# Shaping a minibinder against an AIG2-like protein

The target is a gamma-glutamylcyclotransferase AIG2-like domain-containing protein from Hyphomicrobiales. Its site combines a helical surface, where alanines sit among larger charged and aromatic residues, with loops that offer plenty of hydrogen-bonding groups.

Target sequence: MKQHFLYFAYGSNMDLAQMQARCTGAEVVGIGVLADHVLCFPRHSVTRDCGVASISPRPGGKTLGVVYRLSAENIARLDAYEDFVVDRAAELNSYNRVEIEVLVDGRPHLVQTYIAVAHDGAHRPNAAYLRHLRDGASMHRFPEEYLTQLQDWT

The starting binder has 91 residues: MSSEALDLIAEAERLHQRVLDRSGRLPEEAGDSEGLLAAFIEQFSLARQAVVAYNRIIRSPEASEAQKERAREGRASVYALAPDLPPGDDI

In silico complex, binder last:
Amino acid sequence: MKQHFLYFAYGSNMDLAQMQARCTGAEVVGIGVLADHVLCFPRHSVTRDCGVASISPRPGGKTLGVVYRLSAENIARLDAYEDFVVDRAAELNSYNRVEIEVLVDGRPHLVQTYIAVAHDGAHRPNAAYLRHLRDGASMHRFPEEYLTQLQDWT
Amino acid sequence: MSSEALDLIAEAERLHQRVLDRSGRLPEEAGDSEGLLAAFIEQFSLARQAVVAYNRIIRSPEASEAQKERAREGRASVYALAPDLPPGDDI
């Protein structure tokens, strides 16, 4: 039996339709809670023409996301989408895949997630991108206070 | 012209050439369904890397408008070689 990987999506991959298109057969495990981190937008996407999501450490902060179960083939596809190349110097990637601990239903899990390589300067998400994040979070019934926080980025 | 822009162009052209080289080899290297999938994912990764490299030129304040237009043309050529590569260049 092939090994499965857990993946924590805090950005546009919370949209199940997008995630299924990128990683056919991805299974939703539940809402992940990442302690001591906040959502941030440290890099620019040419395609989206806006700042796009990452996470950064922040004592007392909290980031929510969707936890998926993925095959090895799907994690390899996701690496390619995120421009993470195994054995390439970390600063040359667009995002770096790391292992981190999240809670799902109050229980700890080691999951894979992606952290942006920051661009210089200030970057901001746009309304369309934020709507995409909020719609994804709402689809999975994230807590109301978190949905309100996503609105406050406008 | 800055040396930063020239370095970005050289890297994008290097990656684009690797996409072209790999496009000619995929049928010859695939032996079974797992090997075919692995070869496809590797080609997809190279195409994504080439797109990202062209996007760096397009974003660069050091690149001329002529250089940026050539980068957009190069990016379009990569997409033509990798029609399964969706638009979107990050999370």
């Amino acid at each position: 039996m092939k090994q499965h990987f857990l993946y924590f999506a805090y950005g546009s991959n919370m949209d199940l339709a997008q995630m299924q298109a990128r990683c056919t057969g991805a299974e939703v495990v539940g809402i992940g809670v990442l302690a001591d981190h906040v959502l941030c937008f440290p890099r620019h996407s040419v395609t989206r023409d806006c700042g796009v999501a990452s996470i950064s450490p922040r004592p007392g902060g909290k980031t929510l996301g969707v936890v998926y179960r993925l095959s090895a083939e799907n994690i390899a596809r996701l690496d390619a989408y995120e421009d993470f190349v195994v054995d390439r110097a970390a600063e040359l990637n667009s995002y770096n895949r790391v292992e981190i601990e999240v809670l799902v239903d109050g229980r700890p899990h080691l999951v894979q997630t992606y952290i942006a390589v920051a661009h210089d300067g200030a970057h901001r998400p746009n309304a369309a991108y934020l709507r995409h994040l909020r719609d994804g979070a709402s689809m999975h019934r994230f807590p109301e206070e978190y949905l309100t926080q996503l609105q406050d980025w406008t | 012209m800055s040396s930063e822009a020239l370095d970005l162009i050289a890297e994008a052209e290097r990656l684009h050439q690797r996409v072209l080289d790999r496009s000619g080899r995929l049928p010859e290297e695939a032996g079974d369904s797992e090997g075919l999938l692995a070869a496809f994912i590797e080609q997809f990764s190279l195409a994504r890397q080439a797109v990202v490299a062209y996007n760096r030129i397009i974003r660069s304040p050091e690149a001329s408008e002529a250089q940026k237009e050539r980068a957009r043309e190069g990016r379009a050529s990569v997409y033509a070689l990798a029609p399964d590569l969706p638009p979107g260049d990050d999370i």

The binder meets the target through its second helix and its C-terminal loop, which I'll call the tail. Each trial makes one or more replacements in the incumbent, the best design so far. Every structure and every effect on binding here comes from a computer model's assessment of the interface, and none is measured.

## The second helix and the tail

Trial 1 makes L37Y, V52H and D90Y, which according to the structural model greatly decrease binding. In the starting helix, Leu37 rests against target Glu73 and Val52 against target Asp83. In the tail, Asp90 forms a salt bridge with target Arg48. All three side chains grow and a negative charge disappears, but the variant cannot be placed reliably, so neither bulk nor charge can be singled out.

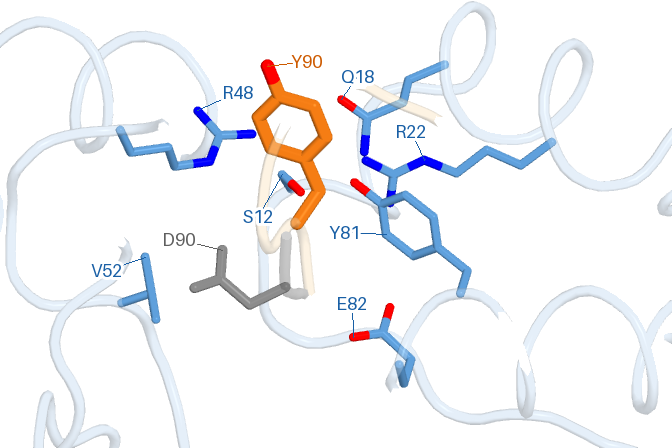
D90Y, with the old side chain in gray, the new one in orange, and target residues including Arg22, Arg48 and Val52 in blue. Only one of the repeated predictions is pictured each time, with dashes for its possible hydrogen bonds; a bond that most other predictions lack is treated as absent in the text.

Trial 2 combines E34L, F44L and D90M, and is predicted to be very harmful to binding. Binder Glu34, on the helix, has no lasting contact to lose, whereas Phe44 covers target Ala80 and Tyr81. No dependable pose emerges. Removing that aromatic ring and the tail's salt-bridging carboxylate are both plausible causes.

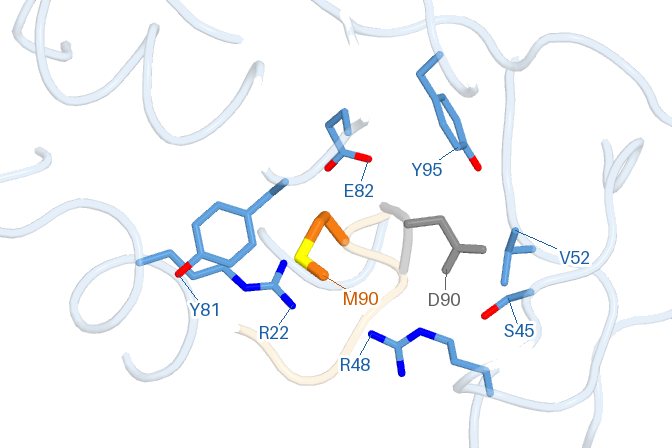
D90M among target residues including Ser45, Arg48 and Val52.

In trial 3, the I41M, F44D and R59T form of the binder is expected to grip the target far less tightly. Along the incumbent's helix, Ile41 meets target Ala76 and Arg77, while Arg59 reaches target His44, Val46 and His119. The variant's position is uncertain, but aspartate at 44 looks costly, since it brings a charge to a spot suited to nonpolar packing.

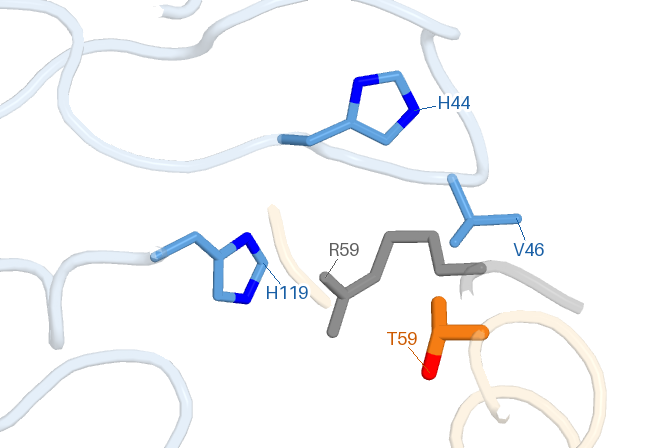
R59T with target His44, Val46 and His119.

Trial 4 makes L37I, N55L and R56M, and the binding outlook is likely strongly negative. These helix positions originally touch target Glu73, Val46 and Leu92, respectively. Methionine cannot reproduce the hydrogen bond from binder Arg56 to the target's Leu92 backbone, though without a trustworthy complex the cause stays open. The starting design remains the incumbent.

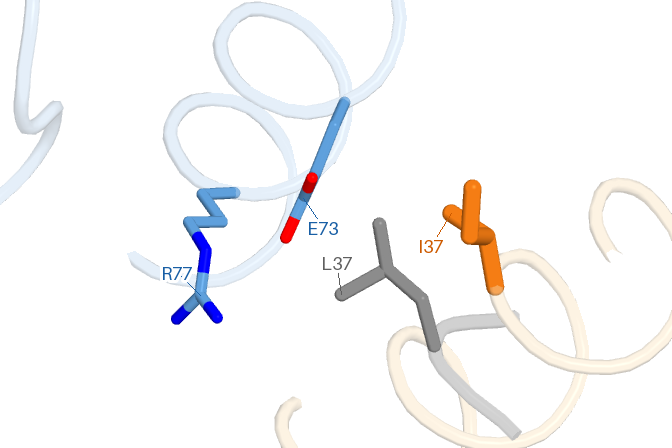
L37I beside target Glu73 and Arg77.

## Around target Ala80 and Tyr81

Trial 5 introduces F40W, A63I and P87D, which the model says increase binding. On the binder helix, Phe40 has no consistent partner, but Trp40 lies against target Arg77, Ala80 and Tyr81. In the binder's loops, position 63 still makes no regular contact and position 87 still only grazes target Thr47. The larger indole ring is the likeliest contributor, although it is not tested alone and other contacts rearrange, with binder Val52 moving from target Asp83 to Val46. All three replacements carry forward.

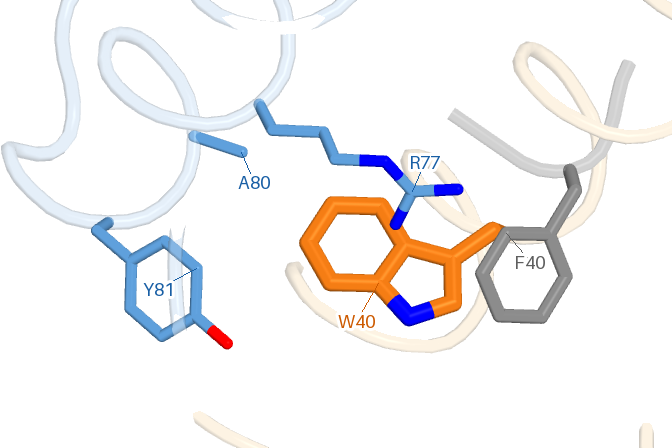
F40W with target Arg77, Ala80 and Tyr81.

Trial 6 tries F44I, N55Q and D89T, a set computed to be harmful to binding. Binder Ile44 only brushes target Ala80, where phenylalanine covers both Ala80 and Tyr81, suggesting that a short, branched side chain cannot stand in for the ring. Binder position 55 trades the incumbent's hydrogen bond to target Thr47 for contact with Val46, and tail position 89 loses its hydrogen bond to target Ser45. Any of these could contribute.

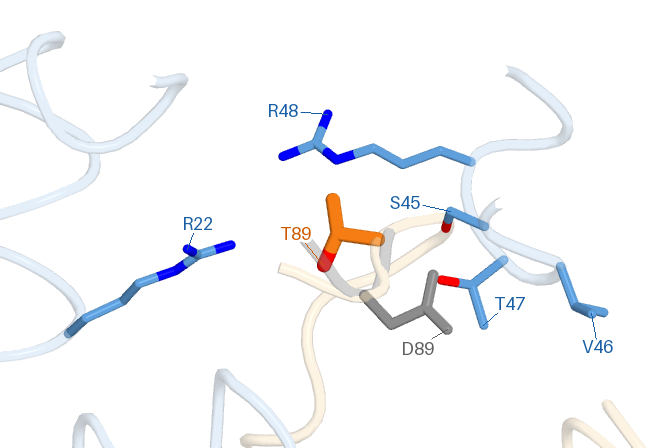
D89T near target Ser45, Val46, Thr47 and Arg48.

## The tail and the target's loops

In trial 7, the D87T, D90A and I91T form is predicted to grip about as tightly as the incumbent, which stays. Tail position 87 remains peripheral. Binder Ala90 gives up the salt bridge to target Arg48 and a hydrogen bond to target Ser12. Meanwhile, binder Thr91 keeps the packing against target Tyr10 and Tyr95, adds a side-chain hydrogen bond to target Glu82, and engages target Ser12 and Tyr129 through its backbone. The gains at the terminus may offset the losses next door.

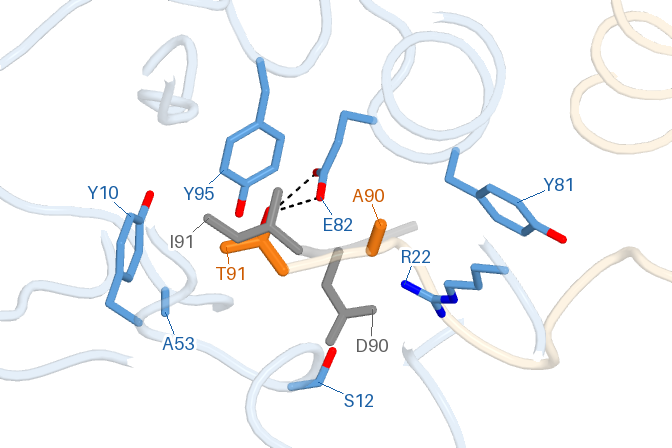
I91T and D90A among target residues including Tyr10, Ser12, Glu82 and Tyr95.

Trial 8 makes R56M, R59G and D84G, with a likely negative outlook for binding. On the incumbent's helix, Arg56 leans on target Val46, while Arg59 hydrogen-bonds to the target backbone at Val46 and Thr47 and pairs with target Asp49. Neither replacement keeps those contacts. Tail position 84 also loses its backbone hydrogen bond to target Tyr81, so the cost may be spread over both regions.

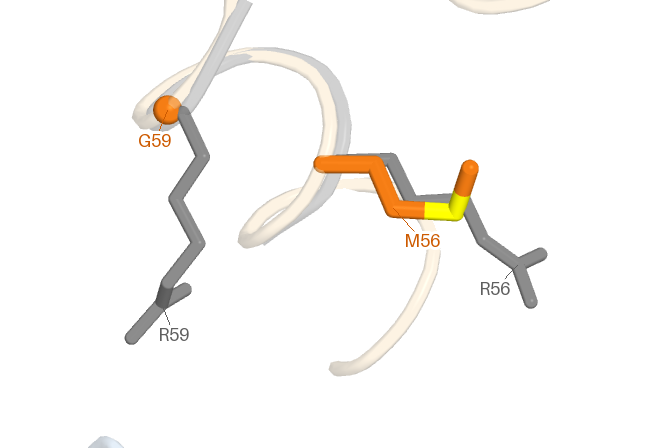
R59G and R56M, with the old binder laid onto the new pose and no target residue near enough to draw.

Trial 9 makes only Y79M, which according to the model leaves binding essentially unaffected. Binder Tyr79, in the third helix, just skims target Thr47, and methionine finds no stable partner. Binder Val52 also slips off target Val46. Position 79 appears to contribute little, and the replacement is not kept.

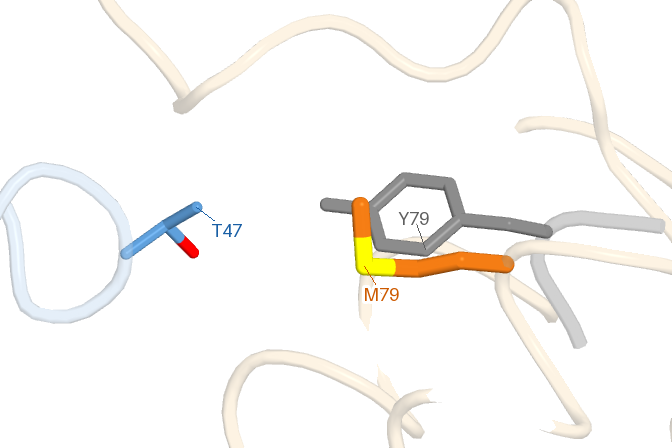
Y79M with target Thr47.

## Binder positions 48 and 55

Trial 10 combines R48A, D84P and I91G, and the predicted effect on binding is very harmful. The binder's own Arg48, on the second helix, hydrogen-bonds to the backbone of target Tyr81 and lies against target Asp83. Alanine cannot make that bond. In the tail, proline restricts the backbone at 84, and glycine at 91 removes the side chain that meets target Tyr10 and Tyr95. The model settles on no convincing arrangement, leaving these effects unresolved.

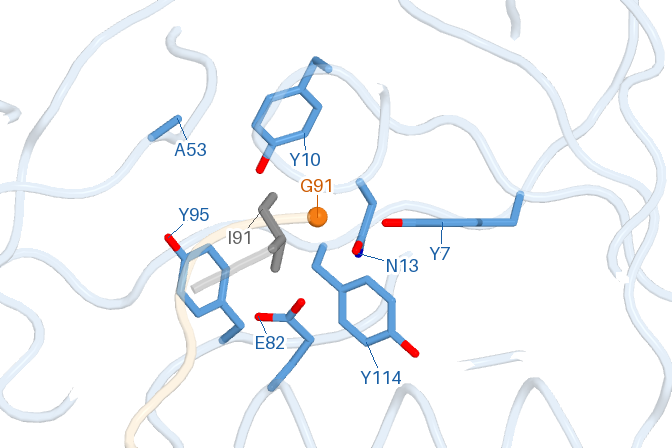
I91G among target residues including Tyr10, Glu82 and Tyr95.

Trial 11 isolates R48A, and this form is expected to grip less tightly. Binder Ala48 touches target Ala80, but the hydrogen bond to the target's Tyr81 backbone is gone. The binder shifts, and its Trp40 loses contact with target Ala80 and Tyr81. The arginine may therefore help hold the helix where the tryptophan can pack well.

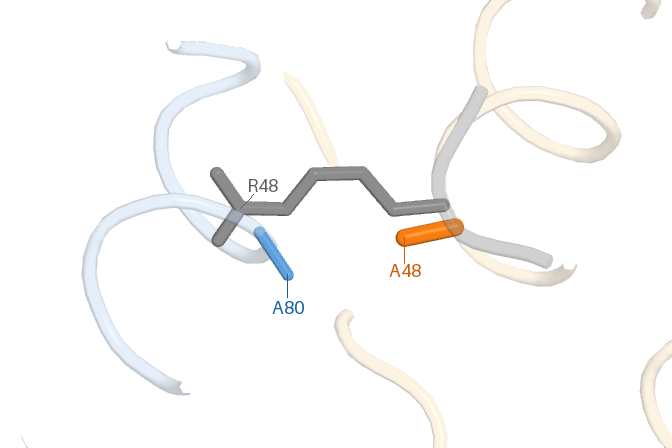
R48A beside target Ala80, with the old binder laid onto the new pose.

Trial 12 makes N55Y, and its binding outlook is likely positive. Binder Asn55 hydrogen-bonds to target Thr47, whereas Tyr55 lies across both Val46 and Thr47. A broad ring seems to suit these branched side chains better than a small amide does. The gain belongs to this single replacement, and it comes even though binder Asp90 loses its links to target Ser12 and Arg48. Tyr55 joins the incumbent.

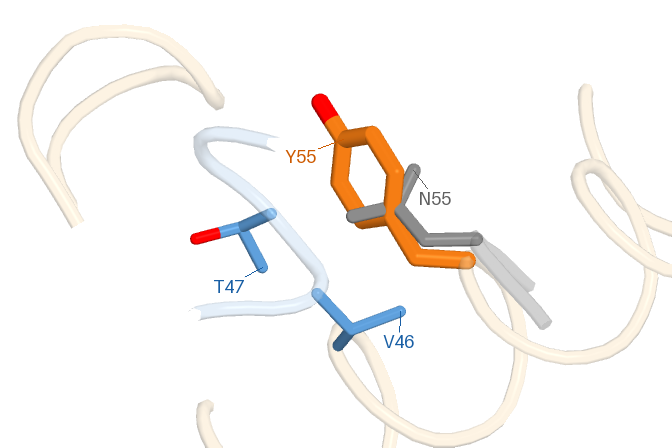
N55Y with target Val46 and Thr47.

## The C-terminus and the helix face

Trial 13 brings P86K, D89G and I91S, which together increase binding in the model. Binder Lys86 gives up proline's contact with target Tyr81, and the backbone at 89 switches its hydrogen bond from target Arg48 to Thr47. The incumbent's Ile91 by now sits at target Thr47, but Ser91 settles against target Tyr95, bonding through its backbone to target Ser12, Glu82 and Tyr129 and through its hydroxyl to Glu82.

The pose shifts as well: binder Tyr55 leaves target Thr47 and gains a hydrogen bond to target His44, while binder Arg56 and Arg59 let go of target Val46. A flexible glycine and a small polar terminus may help the tail seat itself, though their shares cannot be separated. All three replacements are kept.

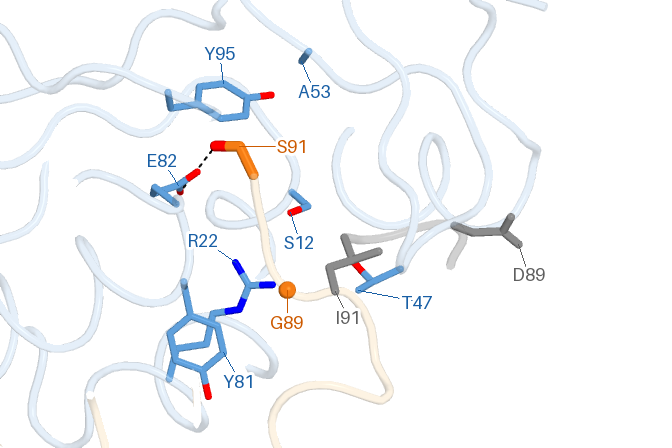
I91S and D89G near target Ser12, Thr47, Glu82 and Tyr95, with the old binder laid onto the new pose.

Trial 14 tests I41Y, F44R and G89I, computed to be severely harmful to binding. In the incumbent, Ile41 and Phe44 together cover target Ala76, Ala80 and Tyr81, and the Gly89 backbone bonds to target Thr47. No reliable complex is obtained. Added bulk and charge on the helix face could be responsible, as could a stiffer tail.

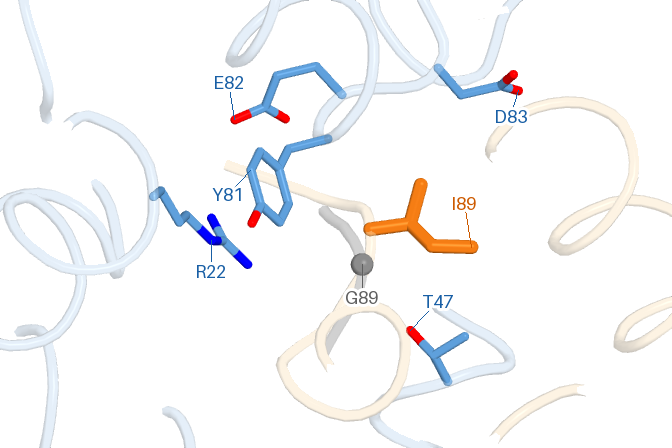
G89I among target residues including Arg22, Thr47 and Tyr81.

In trial 15, the R48M form is predicted to hold the target less tightly. Binder Met48 preserves the contact with target Asp83 but cannot donate arginine's hydrogen bonds to the target backbone at Ala80 and Tyr81. Taken with the alanine result, this suggests that a long side chain is not enough and that the guanidinium group matters.

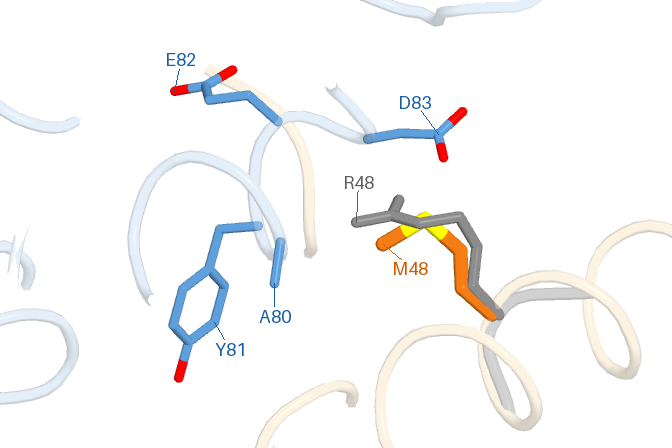
R48M with target Ala80, Tyr81, Glu82 and Asp83.

Trial 16 makes F44M, Y79D and S91M, and the outlook for binding is likely negative. Binder Met44 keeps target Tyr81 but loses Ala80, and binder Asp79 has no regular partner. At the terminus, Met91 nestles among target Tyr10, Ala53, Tyr95 and Tyr114, yet loses serine's bonds to target Ser12 and Tyr129 and its hydroxyl bond to Glu82. Binder Tyr55 also loses its bond to target His44. The new packing apparently does not repay the combined losses.

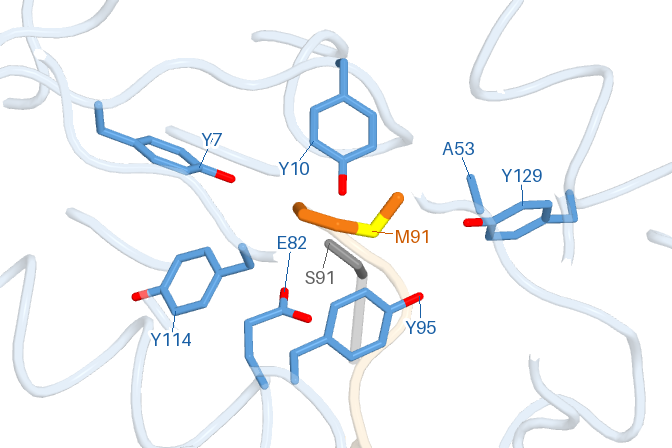
S91M among target residues including Tyr10, Ala53, Tyr95 and Tyr114.

Trial 17 makes I41V, R48L and D84L, which according to the model sharply decrease binding. Valine shortens the binder side chain facing target Ala76 and Ala80, and leucine at 48 cannot hydrogen-bond to the target backbone as arginine does. Binder Asp84 has only glancing contact with target Arg77 and Tyr81. With no credible pose for the variant, the contacts do not explain the full size of the drop.

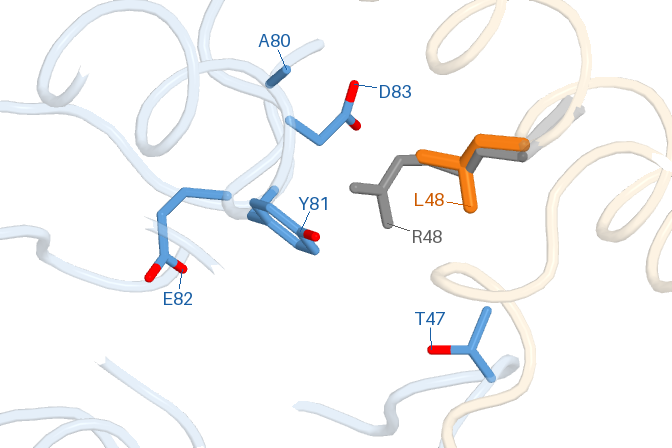
R48L near target Ala80, Tyr81 and Asp83, with the variant laid onto the earlier design's pose.

Trial 18 combines I41S, R59S and D84E, and is predicted to be harmful to binding. Binder Ser41 scarcely reaches target Ala80 and no longer meets Ala76. Binder position 59 has no persistent contact before or after, while Glu84 gains packing against target Tyr81. Lost hydrophobic contact at 41 is the most natural reading, though it is not isolated.

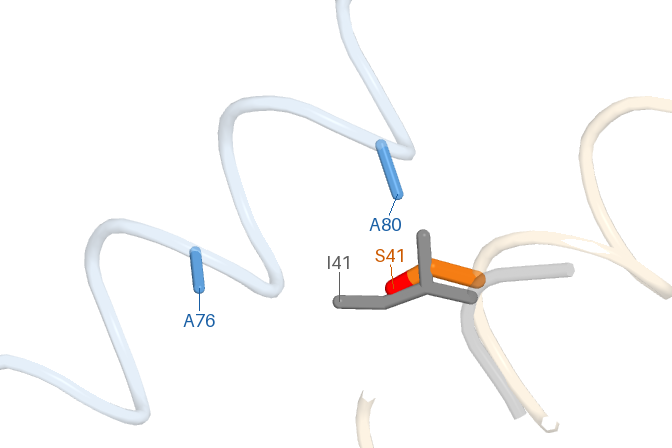
I41S with target Ala76 and Ala80.

## What this target wants from a binder

The best design is the one from trial 13, carrying F40W, N55Y, A63I, P86K, P87D, D89G and I91S. It is predicted to bind far better than the start, with a confidently modelled interface.

Final sequence: MSSEALDLIAEAERLHQRVLDRSGRLPEEAGDSEGLLAAWIEQFSLARQAVVAYYRIIRSPEISEAQKERAREGRASVYALAPDLKDGGDS

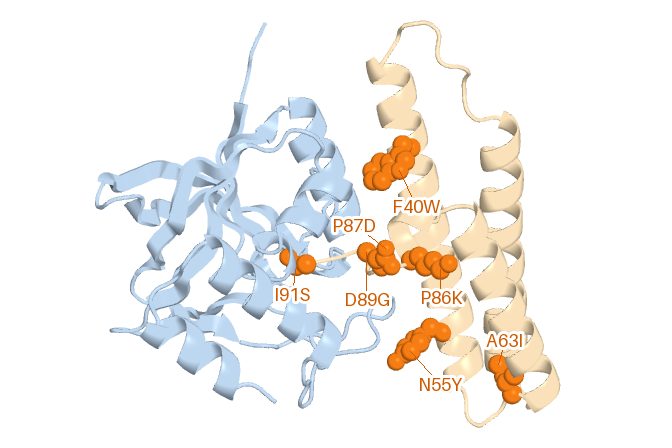
The whole final complex, with the target in pale blue, the binder in pale orange, and side chains that differ from the start as orange spheres.

The predictions favor a hydrophobic helix face over target Ala76, Arg77, Ala80 and Tyr81, with aromatic rings at binder positions 40 and 44 and aliphatic side chains at 37 and 41. Beside that patch they favor arginine at binder position 48, which donates hydrogen bonds to the target backbone, and tyrosine at 55, which meets target His44 and Val46. These last two have the clearest support, because single replacements test them.

In the tail, the favored combination is Gly89, Asp90 and a small polar Ser91. Binder Asp90 again pairs with target Arg48 in the final complex, while the terminus hydrogen-bonds to target Ser12, Glu82 and Tyr129. That salt bridge looks negotiable, since one variant loses it and breaks even and another loses it and improves. Binder positions 63 and 79 offer little direct contact.

Above all, the predictions argue against a nonpolar side chain at binder position 48. With less certainty, because the replacements come in groups, they also disfavor removing the ring at 44, moving away from isoleucine at 41, and putting bulky side chains at 89 or 90.